# Substitutions in a minibinder against holo-[acyl-carrier-protein] synthase

The target was holo-[acyl-carrier-protein] synthase from Alphaproteobacteria, possibly one domain of it: MIFGVGTDIIDTNRINKLLNKYNDKFIKRIFGSNEIGLLNKKKIIDNFLAKRFAGKEATWKALCSKRGDGLNFREIEILNNQEGKPYLFFSGKTKDYITFKEKSLGADLKFDISLSDEPPYALAFVVISLAPIKKVLHKN

The starting design was an 89-residue helical minibinder: GSSDPRVLEQMRRNARAIIENGMPISAAFARRFLELLERGATPEEAKAFVREFKDEYIEVVGKDPKLRRLAAKVLGDAFERLEEIVEAS

Backbone model:
């Protein structure tokens, strides 16, 4: 069952302007520690940041969060599994918000993200679905 | 389960919030999805909607061939997941 969807398109030049104006303050405010760790291995920083900024925006929209719900972009991290597939990782108050929503719904929220770039564009699309809360099955 | 009245009502509230506060493309998706929920759509109707929305999304993102190509790639992956979710319902 689909709970929500979100999308965002970012111009990489916007990311360049934010980096030029704010530098480390921009990075630390918007990106989490795991993402910053990945950043140190990249030669093309603009595309890396633009995709993840679009992913955070798309996630925010898919959750239909109002300003003041306690969501922070650095707590919405876009990471890669061992196969290179992107996934969302939540921390801090943003994780607490999602957990509270799951309890209220009686179901887990499943997040799927697709993102790519073709300069000067980065695009992300987020799908949120409902899954039944896993039950412990005692058959024996 | 999937027919829990509280879950369905929360999904309707979420769709309306996307319509009111989302980007035009997210709002268009949410509006049409809310219409399907209110009609009691079948899984096959939901899959058809997902496919139609993909085509409409690509058309909406603009006239730039680079952006259309990018959208086709990103949405191709995302809509494959949407169809799997709908089929599992």
């Amino acid at each position: 069952m689909i709970f929500g969807v979100g999308t965002d398109i970012i111009d990489t030049n916007r990311i360049n302007k934010l980096l030029n104006k704010y530098n480390d303050k921009f990075i630390k405010r918007i990106f989490g520690s795991n993402e910053i760790g990945l950043l140190n291995k990249k030669k093309i920083i603009d595309n890396f940041l633009a995709k993840r900024f679009a992913g955070k925006e798309a996630t925010w929209k898919a959750l239909c969060s109002k300003r003041g719900d306690g969501l922070n972009f650095r707590e919405i991290e876009i990471l890669n599994n061992q196969e290179g597939k992107p996934y969302l990782f939540f921390s801090g108050k943003t994780k607490d918000y999602i957990t509270f929503k799951e309890k209220s719904l009686g179901a887990d929220l499943k997040f799927d993200i697709s993102l790519s770039d073709e300069p000067p564009y980065a695009l992300a699309f987020v799908v949120i679905s409902l899954a039944p809360i896993k039950k412990v099955l005692h058959k024996n | 389960g999937s027919s829990d009245p509280r879950v369905l009502e929360q999904m309707r509230r979420n769709a309306r919030a996307i319509i009111e506060n989302g980007m035009p493309i997210s709002a268009a998706f949410a509006r049409r999805f809310l219409e399907l929920l209110e009609r009691g759509a079948t899984p096959e109707e939901a899959k058809a909607f997902v496919r139609e929305f993909k085509d409409e999304y690509i058309e909406v993102v603009g006239k730039d061939p680079k952006l259309r190509r990018l959208a086709a790639k990103v949405l191709g992956d995302a809509f494959e997941r949407l169809e799997e979710i709908v089929e599992a319902s």

The site lay largely on the target's β-strands, where I2, F3, V5, I9, L123, F125 and V127 offered nonpolar surface. Beside these were the polar stretch from S114 to E118 and a helix ending near C64. Binder helix 1 lay by target F3 and C64, helix 2 by I2 and V5, helix 3 by T7 and I9, and helix 4 along the segment from D112 to S129.

All structures and effects on binding described here were computed rather than measured. Each step altered the incumbent, the best design so far, and substitutions were discarded unless said to be carried forward. Substitution positions always refer to the binder.

## F to M at position 29

Given F to M at position 29, the variant was expected to roughly equal the incumbent in binding the target. In helix 2, F29 had rested against target V5, whereas the flexible M29 found no consistent partner. That contact may have mattered little, or new ones, such as binder Q10 with target F3, may have compensated.

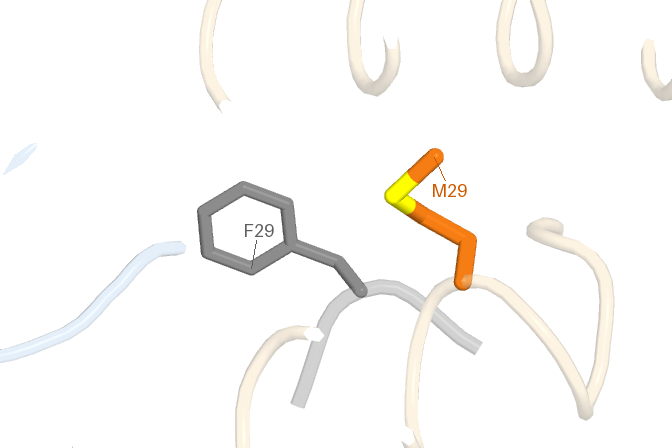
F to M at position 29, with the old binder overlaid on the new pose and no target residue near enough to draw; close-ups show old side chains in gray, new ones in orange and target residues in blue. Each close-up shows one of several predicted models, with close polar atoms joined by dashes; the text follows the consensus of the predictions, so the two can differ.

## A to K at position 71 and A to L at position 78

Relative to the incumbent, A to K at position 71 and A to L at position 78 made the design a poorer predicted binder. In helix 4, A71 had grazed target L123 and A78 had sat against F125. The variant could not be placed reliably on the target. Either larger side chain might have crowded the helix off the strands.

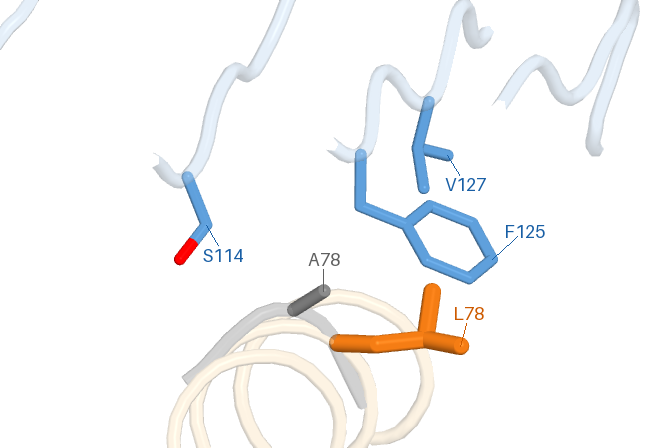
A to L at position 78, with target S114, F125 and V127.

## I to A at position 25 and L to K at position 75

Following I to A at position 25 and L to K at position 75, the design was predicted to bind more weakly. I25, in helix 2, had only brushed target T7, while L75, in helix 4, had lain against F125. No dependable complex emerged. Burying a charge against that ring would plausibly be costly, although the two substitutions were not separated.

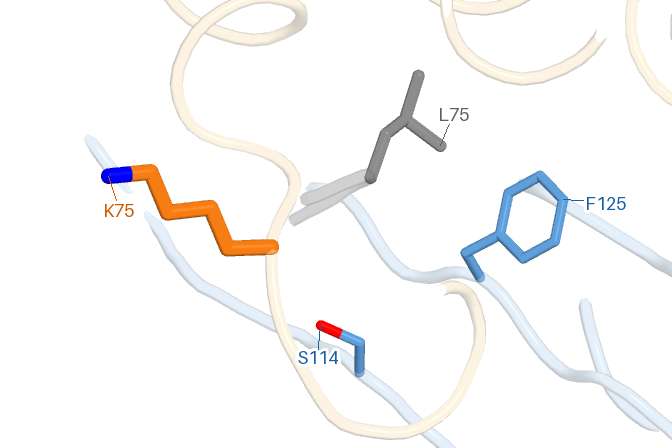
L to K at position 75, overlaid on the earlier pose, with target S114 and F125.

## L to I at position 67 and L to S at position 70

Prediction placed L to I at position 67 with L to S at position 70 below the incumbent. In helix 4, L67 had touched target I9 and Y121, and L70 had covered S116, D117 and Y121 through L123. The variant's placement was uncertain. Serine offers little nonpolar surface and β-branched isoleucine has a different shape from leucine, so either could have loosened the fit.

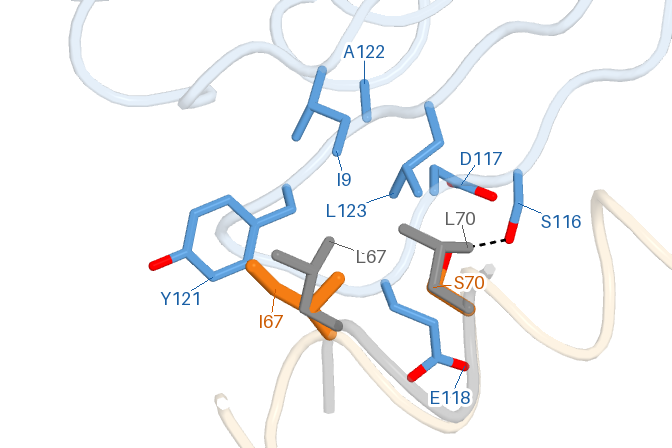
L to I at position 67 and L to S at position 70, with target I9, S116 to E118 and Y121 to L123.

## K to E at position 66

Given K to E at position 66, the variant was expected to fall short of the incumbent. At the start of helix 4, K66 had lain against target E118 and Y121 and hydrogen-bonded to the P119 backbone. The variant had no well-defined binding mode. Glutamate cannot donate that bond and was probably repelled by E118.

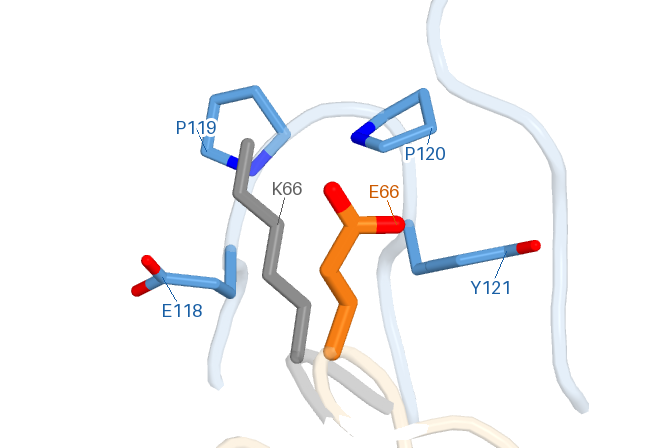
K to E at position 66, with target E118, P119, P120 and Y121.

## N to R at position 14 and R to K at position 69

Relative to the incumbent, N to R at position 14 and R to K at position 69 gave a poorer predicted binder. N14, in helix 1, had hydrogen-bonded to the target's F3 backbone and touched C64. R69, in helix 4, had formed a salt bridge with target E118. Lysine preserved that charge, but without a trustworthy complex neither substitution could be singled out.

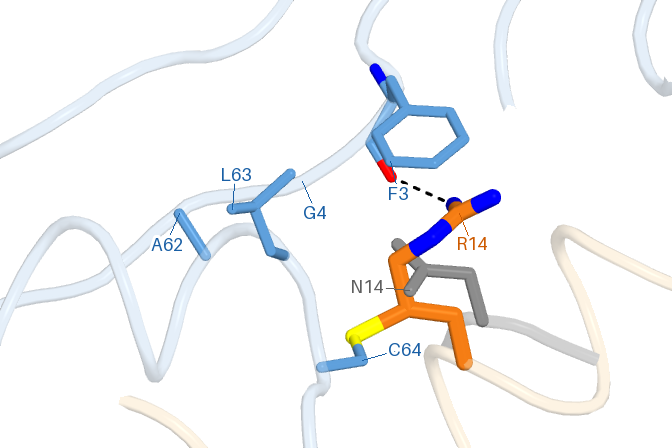
N to R at position 14, with target F3, G4, A62, L63 and C64.

## L to Y at position 70

Following L to Y at position 70, the design was predicted to bind more weakly. Leucine had nestled between target S116 and L123, and the tyrosine variant could not be positioned with confidence. A broad, rigid ring probably fitted poorly so close to the strands.

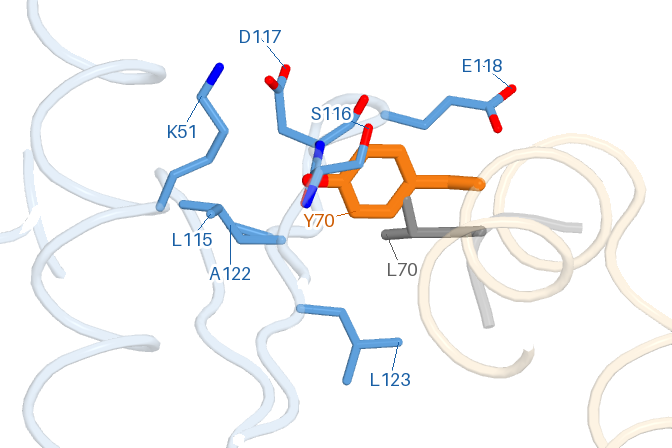
L to Y at position 70, overlaid on the earlier pose, with target K51, L115 to E118, A122 and L123.

## F to Y at position 33 and Y to F at position 57

Prediction placed F to Y at position 33 with Y to F at position 57 far above the incumbent, and both were carried forward. In helix 2, Y33 kept the contact with target I2 and added a hydrogen bond to its backbone. In helix 3, F57 lost a hydrogen bond to target T7 but still lay against T7 and F125. Binder V86 also reached target I2.

One hydroxyl was thus added where it could satisfy a backbone group, and another removed from partly nonpolar surroundings. Either change, or both, could have produced the gain.

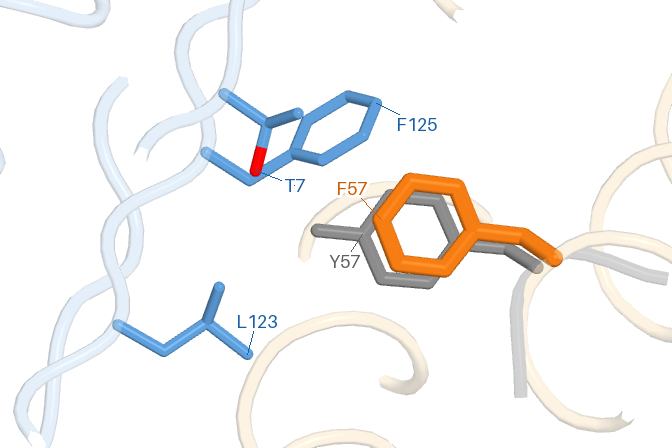
Y to F at position 57, with target T7, L123 and F125.

## N to D at position 21 and L to W at position 70

Given N to D at position 21 and L to W at position 70, the variant was expected to fall short of the incumbent. N21, in helix 1, had touched target K66, which D21 only skimmed. W70 kept leucine's partners, reached target E118 and hydrogen-bonded to S116. However, binder D64 and K66 both lost target Y121, suggesting that the large ring gained contacts at its neighbors' expense.

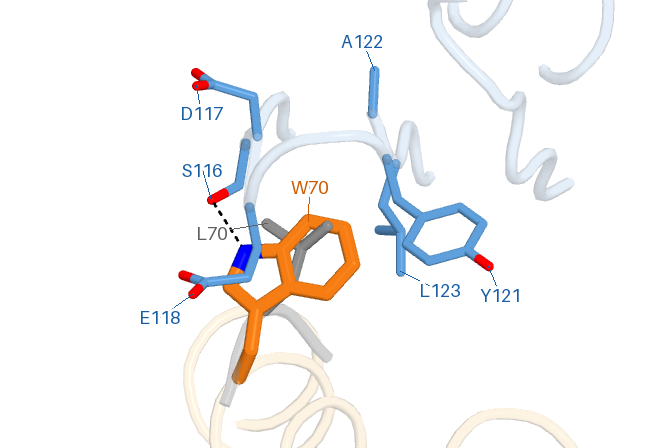
L to W at position 70, with target S116 to E118 and Y121 to L123.

## N to Q at position 14

Relative to the incumbent, N to Q at position 14 made the design a better predicted binder, and it was carried forward. Q14 stayed against target F3 but exchanged the hydrogen bond to its backbone for bonds to the A62 and L63 backbone. Binder M11 also gained contact with target F3. One extra methylene apparently let the neutral amide reach the end of the target helix, where backbone carbonyls often lack partners.

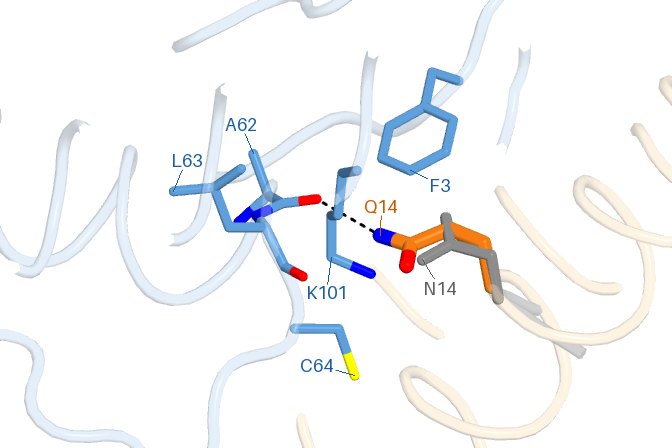
N to Q at position 14, with target F3, A62, L63, C64 and K101.

## S to E at position 26 and L to A at position 70

Following S to E at position 26 and L to A at position 70, the design was predicted to bind more strongly, and both were carried forward. In helix 2, S26 had hydrogen-bonded to the target's V5 backbone. E26 bonded to the T7 backbone instead and lay along G6 and K61, whose positive charge may have suited it.

A70 touched target E118 and L123 and bonded to S116 through its own backbone, while binder K73 and V74 lost hydrogen bonds to target S116 and S114. In helix 1, V7 and M11 gained target G106 and L105, respectively. Alanine may have let the binder settle differently, but its contribution was not isolated.

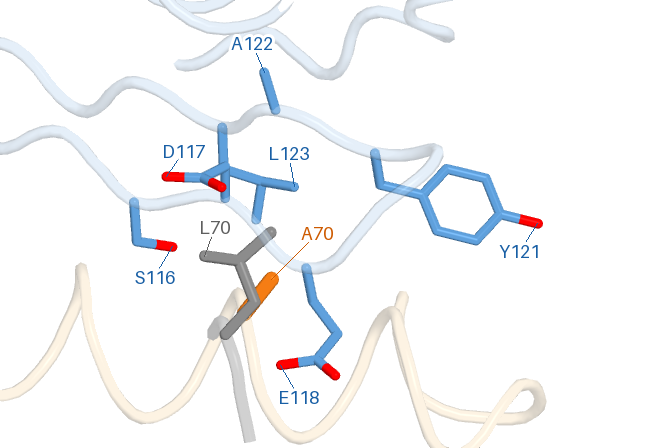
L to A at position 70, with target S116 to E118 and Y121 to L123.

## K to R at position 73

Prediction placed K to R at position 73 about level with the incumbent, which was retained. In helix 4, both residues formed a salt bridge with target E118. Arginine traded contact with S116 for a hydrogen bond to the D117 backbone, while binder R69 lost its packing against E118. Either cation appeared to serve.

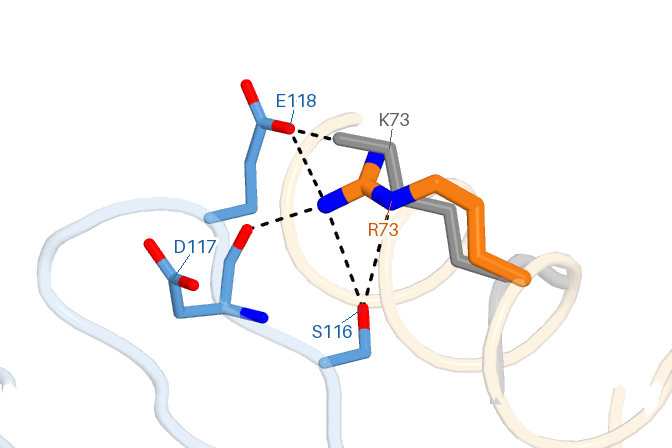
K to R at position 73, with target S116, D117 and E118.

## Q to N at position 14 and L to F at position 75

Given Q to N at position 14 and L to F at position 75, the variant was expected to fall far short of the incumbent. N14 touched target F3 but lost the bond to the L63 backbone, and F75 met target F125 as leucine had. Binder V7, L8 and M11 lost target G106, M1 and L105, respectively. The result agreed with the earlier preference for glutamine, although the bulkier F75 may also have shifted the binder.

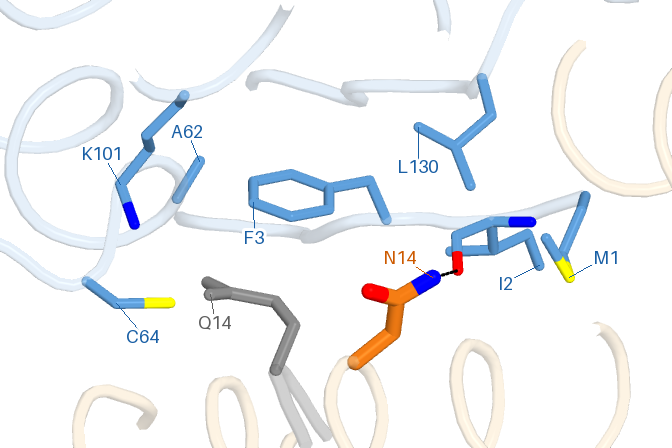
Q to N at position 14, with target M1, I2, F3, A62, C64, K101 and L130.

## Q to R at position 14

Relative to the incumbent, Q to R at position 14 gave a poorer predicted binder. R14 hydrogen-bonded to the backbone of target F3, A62 and L63, where Q14 had by then held only L63. It also brought a positive charge near target K101, and binder V74 lost target L123. Repulsion and disturbed packing probably outweighed the added bonds.

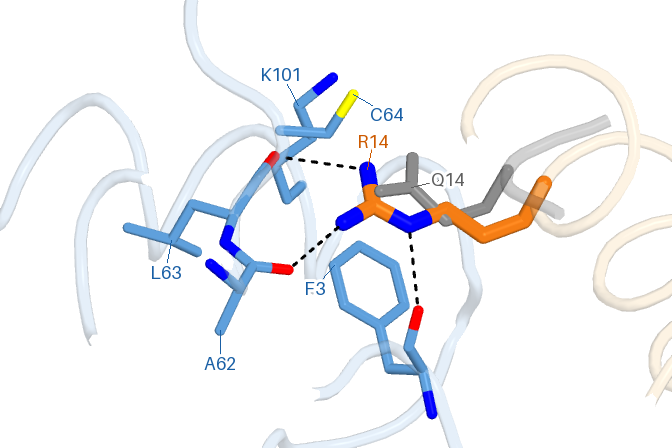
Q to R at position 14, with target F3, A62, L63, C64 and K101.

## V to R at position 7 and K to R at position 73

Following V to R at position 7 and K to R at position 73, the design was predicted to bind more weakly. V7 had rested on target L105 and G106. R7 left L105 for M1 and L130 and hydrogen-bonded to the G106 backbone, while R73 kept the salt bridge to target E118. Since R73 alone had been about neutral, R7 was the likelier cause, perhaps because its charge lay among nonpolar residues.

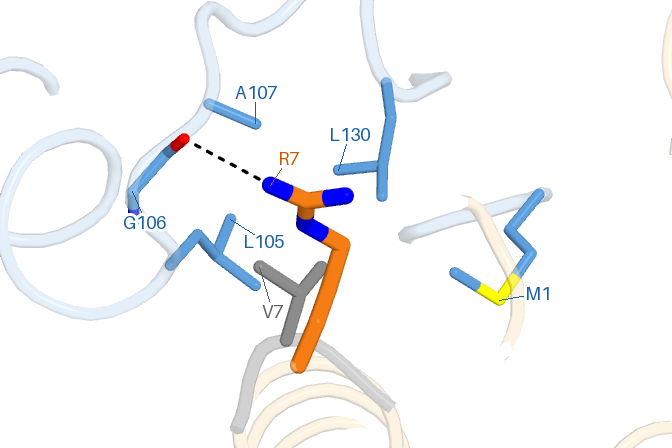
V to R at position 7, with target M1, L105, G106, A107 and L130.

## Q to D at position 14 and A to W at position 70

Prediction placed Q to D at position 14 with A to W at position 70 far below the incumbent. No reliable complex was obtained. Aspartate is shorter than glutamine and could not donate the hydrogen bond to the target's L63 backbone. Tryptophan added bulk where A70 had approached target S116 and L123 closely. Either could have been responsible.

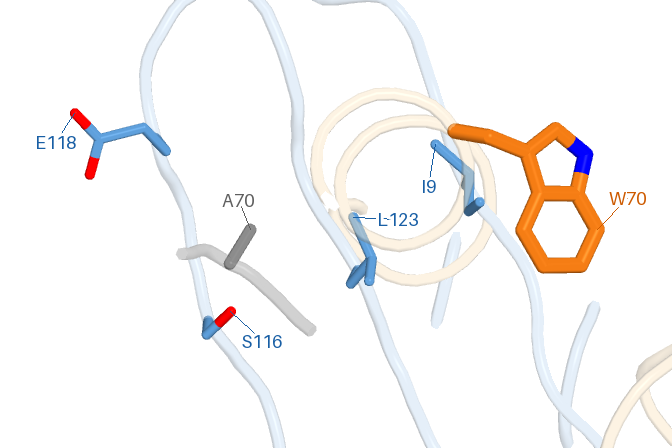
A to W at position 70, overlaid on the earlier pose, with target I9, S116, E118 and L123.

## G to W at position 22 and K to N at position 73

Given G to W at position 22 and K to N at position 73, the variant was expected to fall far short of the incumbent. G22, in the loop after helix 1, had grazed target C64, and W22 found no lasting partner. N73 lost the salt bridge to target E118, and helix 1 again lost contacts with target M1, L105 and G106. The missing charge, strain in a loop deprived of glycine, or both could explain the decline.

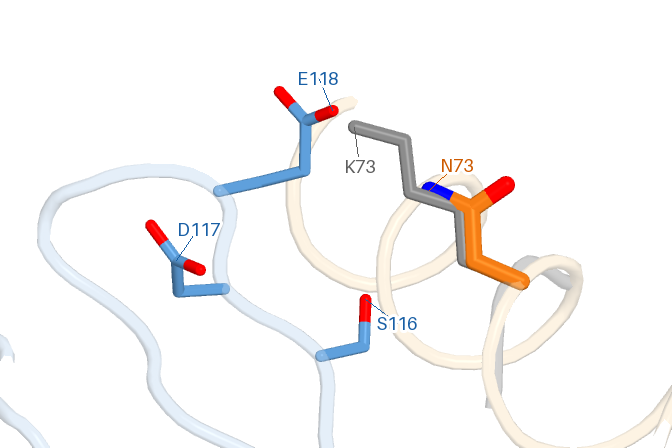
K to N at position 73, with target S116, D117 and E118.

## E to S at position 26 and Y to F at position 33

Relative to the incumbent, E to S at position 26 and Y to F at position 33 gave a far poorer predicted binder. S26 kept the bond to the target's T7 backbone but no longer reached G6 or K61, and F33 touched I2 without bonding to it. The same helix 1 contacts were lost. This double reversion suggested that at least one of E26 and Y33 mattered, without showing which.

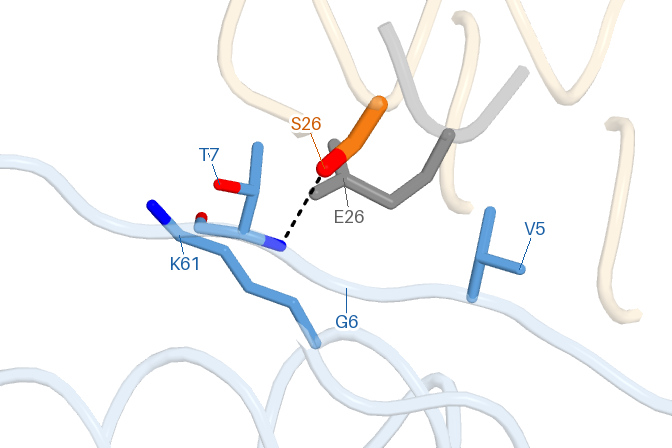
E to S at position 26, with target V5, G6, T7 and K61.

## I to H at position 25

Following I to H at position 25, the design was predicted to bind much more weakly. H25 replaced nonpolar contact with target T7 by a hydrogen bond, and helix 1 once more lost contacts with target M1, L105 and G106. The polar ring may have shifted the binder, but the local contacts did not explain so large a loss.

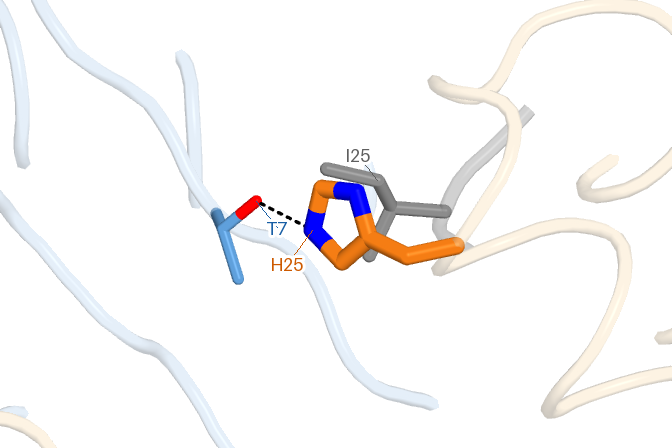
I to H at position 25, with target T7.

## The resulting design

The best design carried N to Q at position 14, S to E at position 26, F to Y at position 33, Y to F at position 57 and L to A at position 70. It was predicted to bind far better than the starting design, with a confidently modelled interface.

Its sequence was: GSSDPRVLEQMRRQARAIIENGMPIEAAFARRYLELLERGATPEEAKAFVREFKDEFIEVVGKDPKLRRAAAKVLGDAFERLEEIVEAS

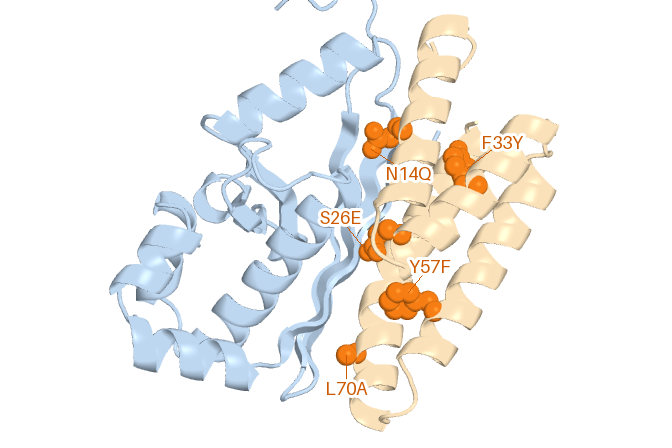
The final complex, with the target in pale blue, the binder in pale orange and side chains that differ from the start as orange spheres.

## What the predictions favored against this target

The predictions favored a nonpolar face against the target's strands, with binder V74, L75, A78 and F79 around target F125, I25 and F57 on target T7, and L82 on target I2 and V127. Binder V7, L8 and M11 covered target M1, L105 and G106, and several of the largest predicted losses came with lost contacts there.

Polar groups were favored where they met the target's backbone. Binder position 14 preferred glutamine, long enough to reach target L63 and uncharged beside K101. Binder Y33 bonded to target I2 and E26 to target T7, although these two, like F57 and A70, were introduced only in pairs. Near target E118 the predictions favored positive residues, with lysine at binder position 66, arginine at 69 and either at 73.

They disfavored aromatic residues at position 70, glutamate at 66, histidine at 25 and arginine at 14. With less certainty, they also disfavored arginine at 7, lysine or phenylalanine at 75, and added bulk at 71 or 78. Smallness alone was no guarantee at position 70, since the serine variant also fared worse. Extra hydrogen bonds did not ensure better predicted binding when they came with like charges or lost packing.